# Designing a nanobody against a Prevotella HxlR family transcriptional regulator

The target, an HxlR family regulator from Prevotella, or possibly one domain of it: MVTDPLFPTCPIRNVLARICRPDTLWIIQLLGASGSKGYNTLLRDVPESELSDSLQVLIQDEIITEKAGKYALSTTGKELFPLVTSLITWCNEHLN

The starting nanobody: QLQLVESGGGLVQAGGSMRLSCAASRNIEYYRMGWHRQAPGKQRELVAKIRSKRINYADSVKGRFTISRDNTKNTVYLQMNSLKVEDTAVYYCAADNILMGRDYWGQGTQVTVSS

Co-folded model of the target and the binder:
């Protein structure tokens, strides 16, 4: 697993620093809800300036897989998906 | 990418009722949905917003308007009762997702309340 250089020994902090970004969480939700998607399809929902880096982080952390230009949740990503969904729902309800 | 299409607008007499519908092109469960309106010569204003459970209304419509959503049909509704001439406006369906920071808007539907 890729570690946060500022906090390399904290597993929870490393996950939060790398996976819990707005675009990263949205990618996990899109793939879990709709199945595999190509890069150009994801560009419709995620800014190009952020998309490549976010996909790289997710692949490095083994949350998604890439096959023939399509991205899908890994087994680990599928376990994370309901947690991400719950967080999005909570944020949409309680934050402005 | 998310497309919103309003329907149900038209002409109605004061005191009457009207129901607006907003059909979304994809699942809206994780979006915050709302209705805004713009009267001639005025700025667009929020009418109603619906989140997962919480609903907010503009003071001018409280008790008269009801927003609801049907996620299985990807549709949002605005039931407007006890309509007043001052409710005359173009009504817009809106959606946003807090994580992506993007707003989506319909083309609008005209509601005209005659006395």
């Amino acid at each position: 697993m890729v570690t946060d250089p500022l906090f390399p020994t904290c597993p929870i902090r490393n996950v939060l620093a790398r996976i819990c970004r707005p675009d990263t969480l949205w990618i996990i939700q899109l793939l879990g809800a709709s199945g595999s998607k190509g890069y150009n399809t994801l560009l419709r929902d995620v800014p190009e300036s952020e998309l490549s880096d976010s996909l790289q982080v997710l692949i490095q952390d083994e949350i998604i897989t890439e096959k023939a230009g399509k991205y899908a949740l890994s087994t680990t990503g599928k376990e994370l998906f309901p947690l991400v969904t719950s967080l999005i729902t909570w944020c949409n309800e309680h934050l402005n | 990418q998310l497309q919103l299409v309003e329907s149900g607008g038209g002409l109605v007499q004061a005191g009457g009722s009207m129901r607006l519908s907003c059909a979304a092109s994809r699942n809206i469960e994780y979006y915050r949905m709302g209705w805004h309106r713009q009267a001639p010569g005025k700025q667009r204003e929020l009418v109603a917003k619906i989140r997962s459970k919480r609903i907010n209304y503009a003071d001018s419509v409280k008790g008269r308007f009801t927003i609801s959503r049907d996620n299985t049909k990807n549709t949002v509704y605005l039931q407007m009762n006890s309509l007043k001439v001052e409710d005359t406006a173009v009504y817009y369906c809106a959606a946003d997702n807090i994580l992506m920071g993007r707003d989506y808007w319909g083309q609008g539907t005209q509601v005209t309340v005659s006395s």

The site on the target was mostly helical. One stretch offered hydrophobic Pro22, Leu25, Trp26 and Leu30 among polar Asp23, Gln29 and Ser34. Another supplied Arg44, Asp45 and Pro47. The C-terminal helix presented Thr85, Ile88, Thr89, Cys91, Asn92, Glu93 and His94, followed by a tail of Leu95 and Asn96.

All structures and binding outcomes here came from computation, and none from experiment. Residues are numbered sequentially along each chain, without an antibody numbering scheme. Each candidate carried mutations in the working design, meaning the best nanobody up to that point.

1. Arg51 to Ser, in CDR2, reduced predicted binding. A long, positive side chain gave way to a short hydroxyl, but neither this candidate nor the starting nanobody could be placed reliably on the target, so no contact could be blamed.

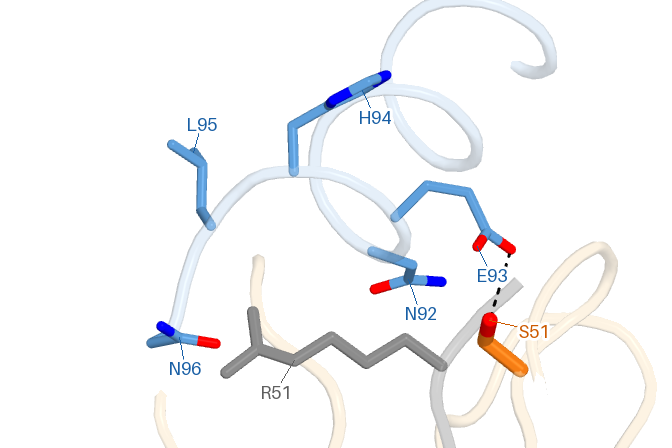
Arg51 to Ser near target residues Asn92 through Asn96, with the old side chain gray, the new one orange and the target's residues blue. Dashes in these pictures mark polar contacts in a single prediction; the discussion ignores those that don't recur across predictions.

2. Arg54 to Tyr, also in CDR2, underperformed the starting design in silico. It exchanged a charge for an aromatic ring, and the binding geometry remained too uncertain to explain the loss.

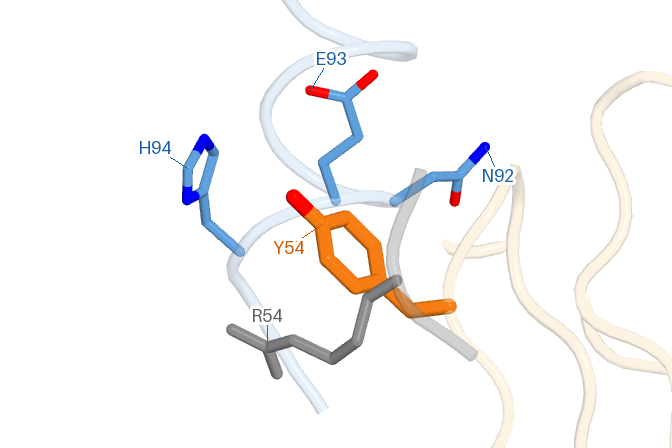
Arg54 to Tyr, with target Asn92, Glu93 and His94.

3. Tyr31 to His in CDR1, together with Asn97 to Val in CDR3, was computed to be unfavorable. One ring became smaller and an amide became hydrophobic. No dependable complex emerged, and the two effects could not be separated.

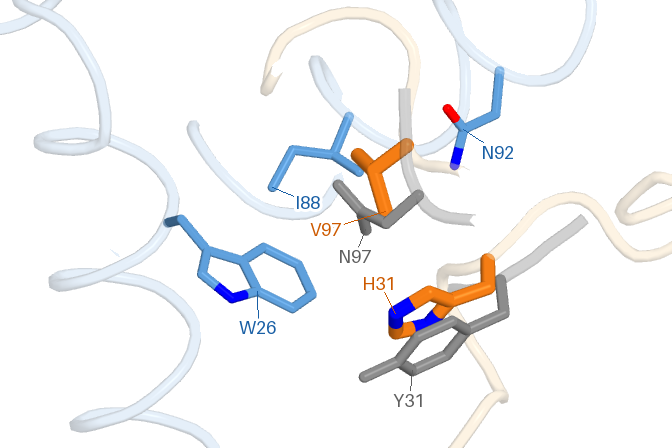
Tyr31 to His and Asn97 to Val, with target Trp26, Ile88 and Asn92.

4. Asn97 to Arg, alone, was expected to hurt binding. It added length and positive charge to CDR3, again without trustworthy contacts to interpret.

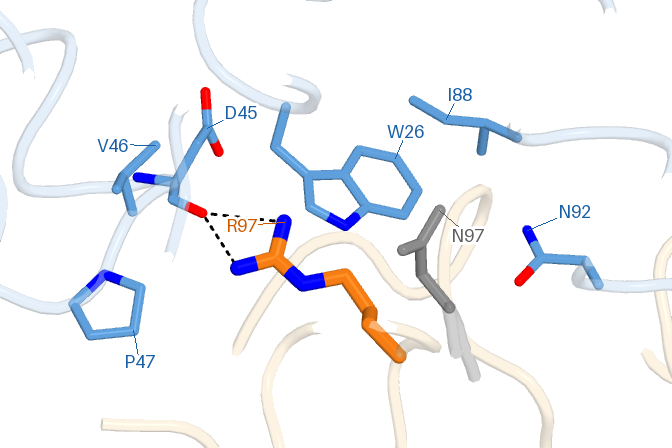
Asn97 to Arg, with target residues including Trp26, Asp45 and Asn92.

5. The candidate combining Arg51 to Asn in CDR2 with Leu99 to Phe in CDR3 was predicted to bind worse. Its placement was uncertain, and either the lost charge or the added bulk might have been responsible. The starting sequence remained the working design.

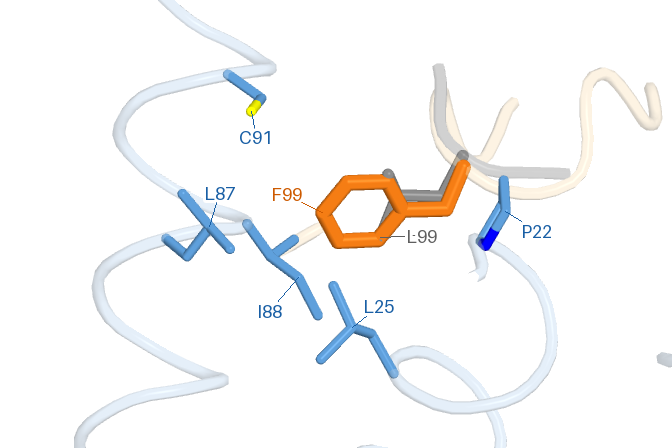
Leu99 to Phe, with target Pro22, Leu25, Leu87, Ile88 and Cys91.

6. Ser52 to Thr, in CDR2, improved predicted binding and was carried forward. The nanobody now had a credible position, in which its Thr52 rested against target Thr89 and made a backbone hydrogen bond to target Glu93. Threonine keeps serine's hydroxyl and adds a methyl group, which may have supplied packing against the helix or steadied the loop.

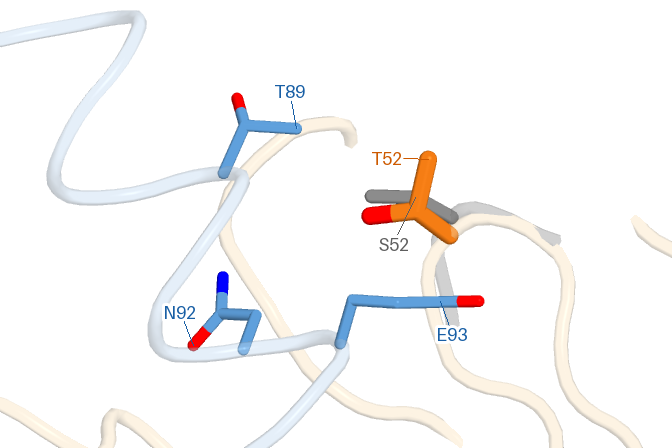
Ser52 to Thr, with target Thr89, Asn92 and Glu93.

7. Met100 to Arg, in CDR3, greatly reduced predicted binding. The methionine had lain against target Asp23 and Trp26, whereas the arginine candidate had no well-defined binding mode. Although a nearby aspartate might seem to invite a positive charge, this surface probably suited a flexible, nonpolar side chain better.

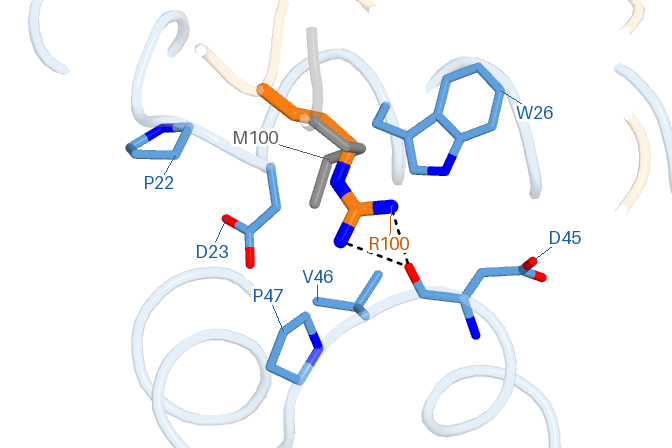
Met100 to Arg, with target residues including Pro22, Asp23 and Trp26.

8. Arg51 to Asn, this time alone, was computed to be strongly unfavorable. The arginine had hydrogen bonded to the target backbone at Asn92, Glu93 and Leu95, and also to target Asn96, while leaning on Glu93. With asparagine, the complex could no longer be modelled with confidence. The end of a helix exposes carbonyl oxygens that suit a positive hydrogen bond donor, and asparagine likely lacked both the reach and the charge.

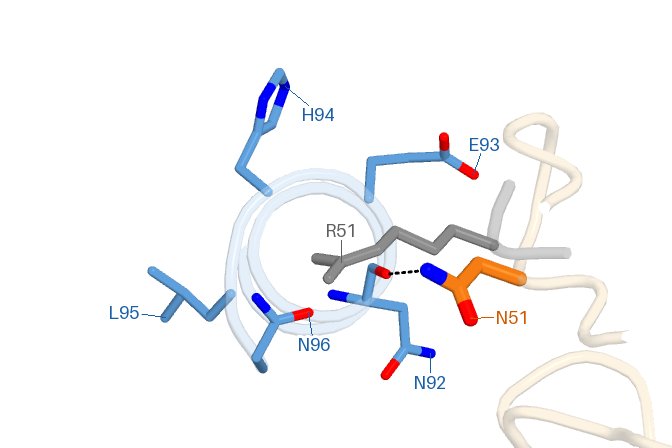
Arg51 to Asn, with target residues Asn92 through Asn96.

9. Arg54 to Lys in CDR2, paired with Asp96 to Glu in CDR3, outperformed the working design in silico, and both were kept. Lys54 retained the packing and its own backbone hydrogen bond with target Glu93, but lost arginine's bonds to the Glu93 backbone and target His94. Nanobody residue 96 had no persistent target contact in either form. Elsewhere, nanobody Arg32 replaced Arg51 in bonding to the backbone of target Asn92, while nanobody Ile98 and Arg102 lost contact with target Leu95 and Pro47, respectively. These shifts did not clearly explain the gain, and neither mutation could be credited alone.

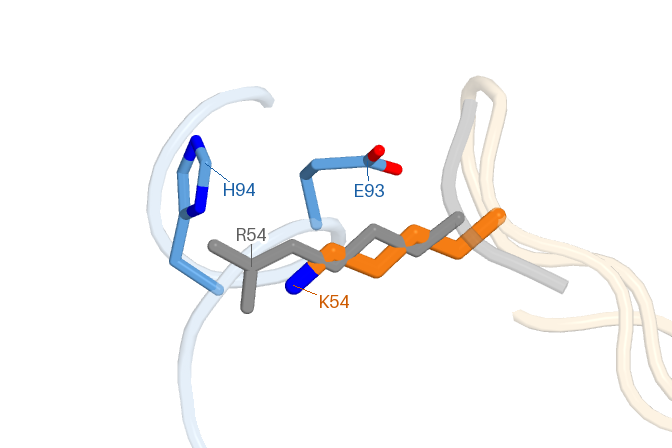
Arg54 to Lys, with target Glu93 and His94.

10. With Arg32 to Ser, in CDR1, the nanobody was predicted to bind far worse. Arg32 had pressed against target Asn92 and hydrogen bonded to the target backbone at Asn92 and Leu95. Serine left the binding geometry unresolved. As at position 51, a long, positive donor appeared necessary to reach the target's carbonyls.

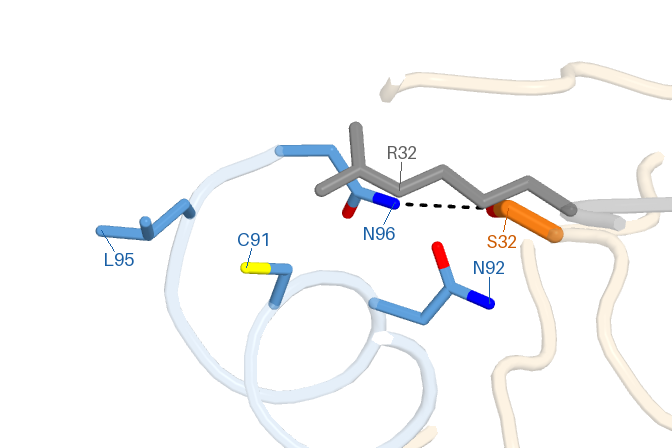
Arg32 to Ser, with target Cys91, Asn92, Leu95 and Asn96.

11. Met100 to Arg, repeated in the updated working design, underperformed by a wide margin in silico. Here methionine had touched target Pro22, Asp23, Trp26 and Val46, and its replacement again left no reliable complex. This largely hydrophobic setting supported the inference that a charge was costly to bury there.

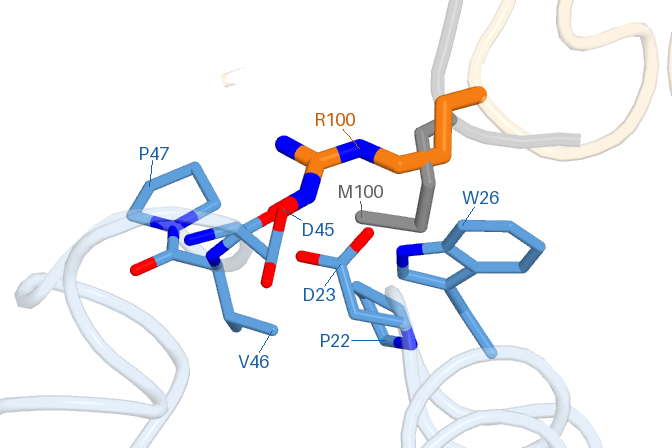
Met100 to Arg, with target residues including Pro22, Asp23, Trp26 and Val46.

12. Glu29 to Asp, in CDR1, reduced predicted binding. The charge stayed while the side chain shortened by one carbon, and both versions only grazed target Asn92. Nanobody Gln1 even gained a hydrogen bond to the backbone of target Arg44, so the contacts did not account for the decline.

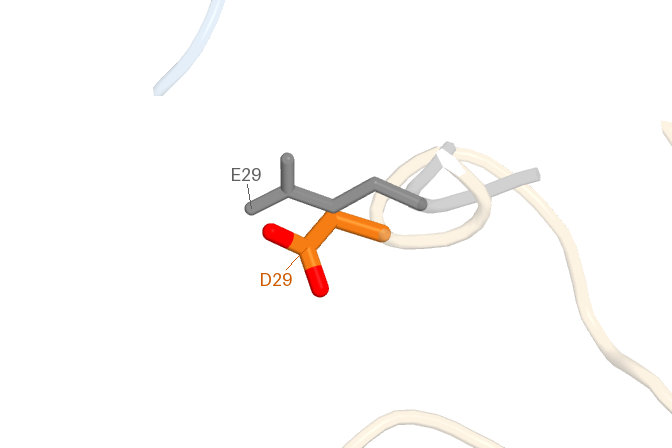
Glu29 to Asp, with no target residue near enough to be drawn.

13. Tyr30 to Val, in CDR1, greatly improved predicted binding and entered the working design. Tyrosine had contacted target Trp26, Gln29, Thr85 and Ile88. Valine kept all but Thr85 and preserved the backbone hydrogen bond to target Asn92, while nanobody Gln1 gained packing against target Arg44. A compact, branched hydrophobe may have fitted between the helices more comfortably than the large ring, although the contacts alone did not explain the size of the gain.

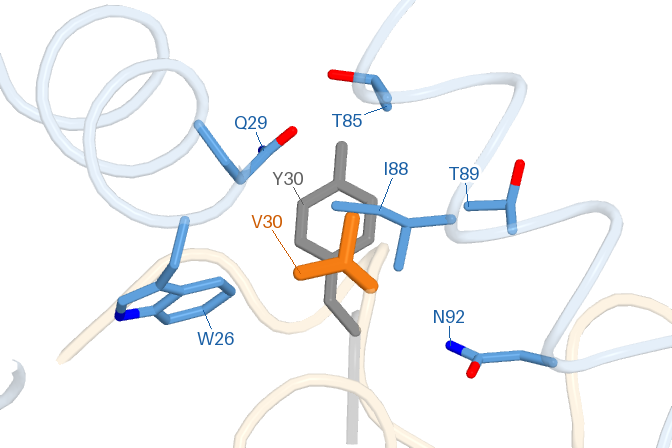
Tyr30 to Val, with target Trp26, Gln29, Thr85, Ile88, Thr89 and Asn92.

14. Ile55 to Leu, in CDR2, left predicted binding essentially unchanged and was not adopted. Neither isomer engaged the target consistently, which fitted the indifference to branching.

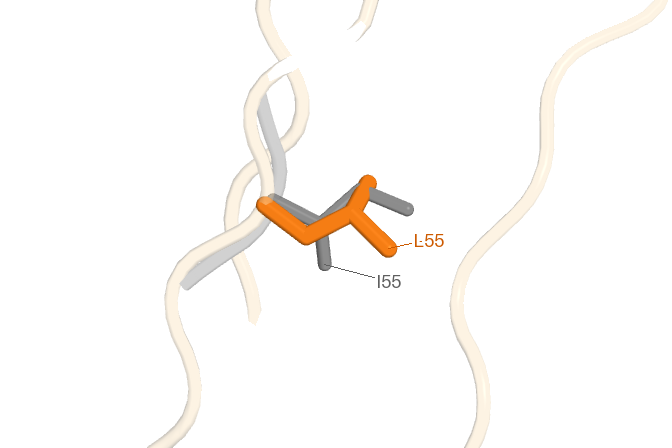
Ile55 to Leu, with no target residue close enough to show.

15. Lys53 to Ser, in CDR2, was computed to be about neutral, so lysine stayed. The backbone hydrogen bond to target Glu93 survived, serine added another bond to that residue, and nanobody Thr52 gained one to the backbone of target Thr89. The extra bonds brought no clear benefit, perhaps because they merely replaced bonds to water.

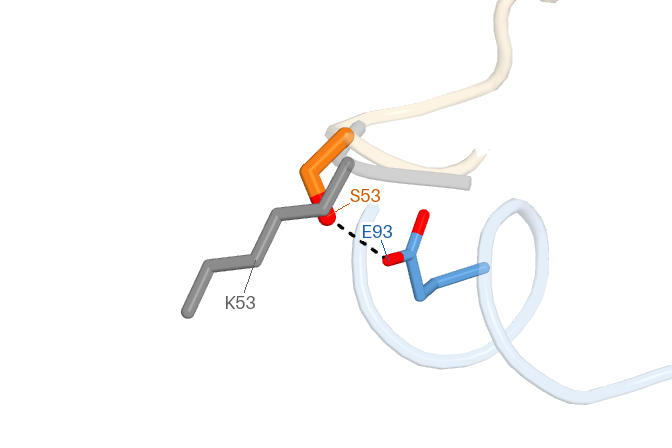
Lys53 to Ser, with target Glu93.

16. Ile98 to Val, in CDR3, performed about the same in silico and was not kept. Both residues only brushed target Asn92, so removing one carbon probably changed little at the interface.

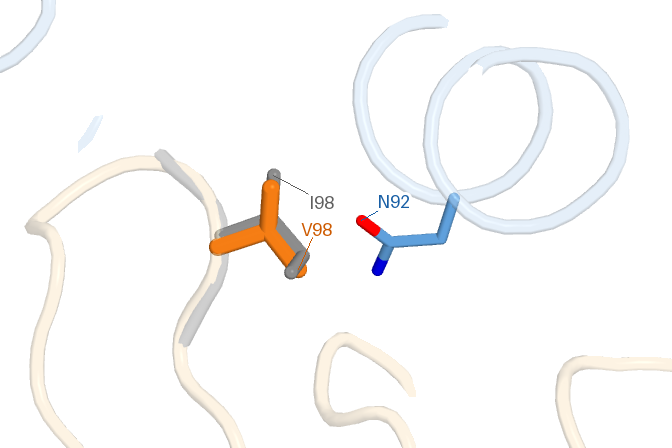
Ile98 to Val, with target Asn92.

The best design overall was candidate 13, carrying Tyr30 to Val, Ser52 to Thr, Arg54 to Lys and Asp96 to Glu. It was predicted to bind far better than the start, with a confidently modelled interface.

Its sequence: QLQLVESGGGLVQAGGSMRLSCAASRNIEVYRMGWHRQAPGKQRELVAKIRTKKINYADSVKGRFTISRDNTKNTVYLQMNSLKVEDTAVYYCAAENILMGRDYWGQGTQVTVSS

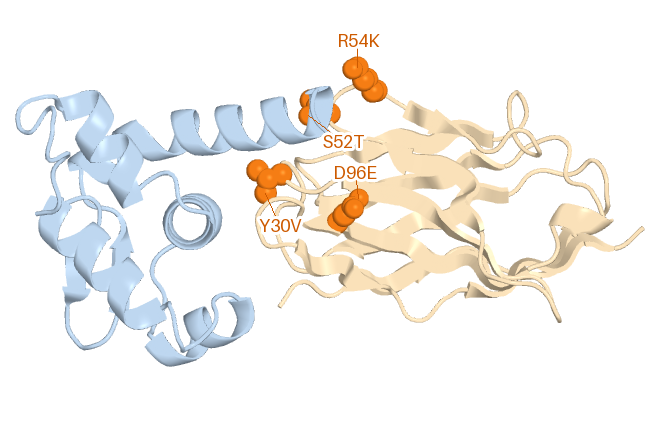
The whole final complex, with the target pale blue, the nanobody pale orange and the side chains that differ from the start as orange spheres.

The predictions favored a binder that met two kinds of surface. At the target's C-terminal end, they favored long, positive donors at nanobody positions 32 and 51, where arginines reached the backbone of target Asn92, Glu93 and Leu95. Nanobody residues 52 to 54 held target Glu93 through their own backbone. Threonine was preferred to serine at 52, lysine and serine served about equally at 53, and lysine at 54 was tested only alongside Glu96.

Around target Trp26, the predictions favored nonpolar side chains on the nanobody: compact valine at 30 and flexible methionine at 100. Nanobody Tyr31, Asn97 and Leu99 also lay against that tryptophan, and nanobody Arg26 formed a salt bridge with target Asp45, though that pairing was never tested.

The computed results argued most strongly against shortening the nanobody's Arg32 or Arg51 to a small polar residue, or replacing its Met100 with arginine. They also clearly disfavored bulky tyrosine at 30, and to a lesser degree aspartate at 29. Tyrosine at 54 and arginine at 97 were disfavored too, but were tried only in the uncertainly placed starting design.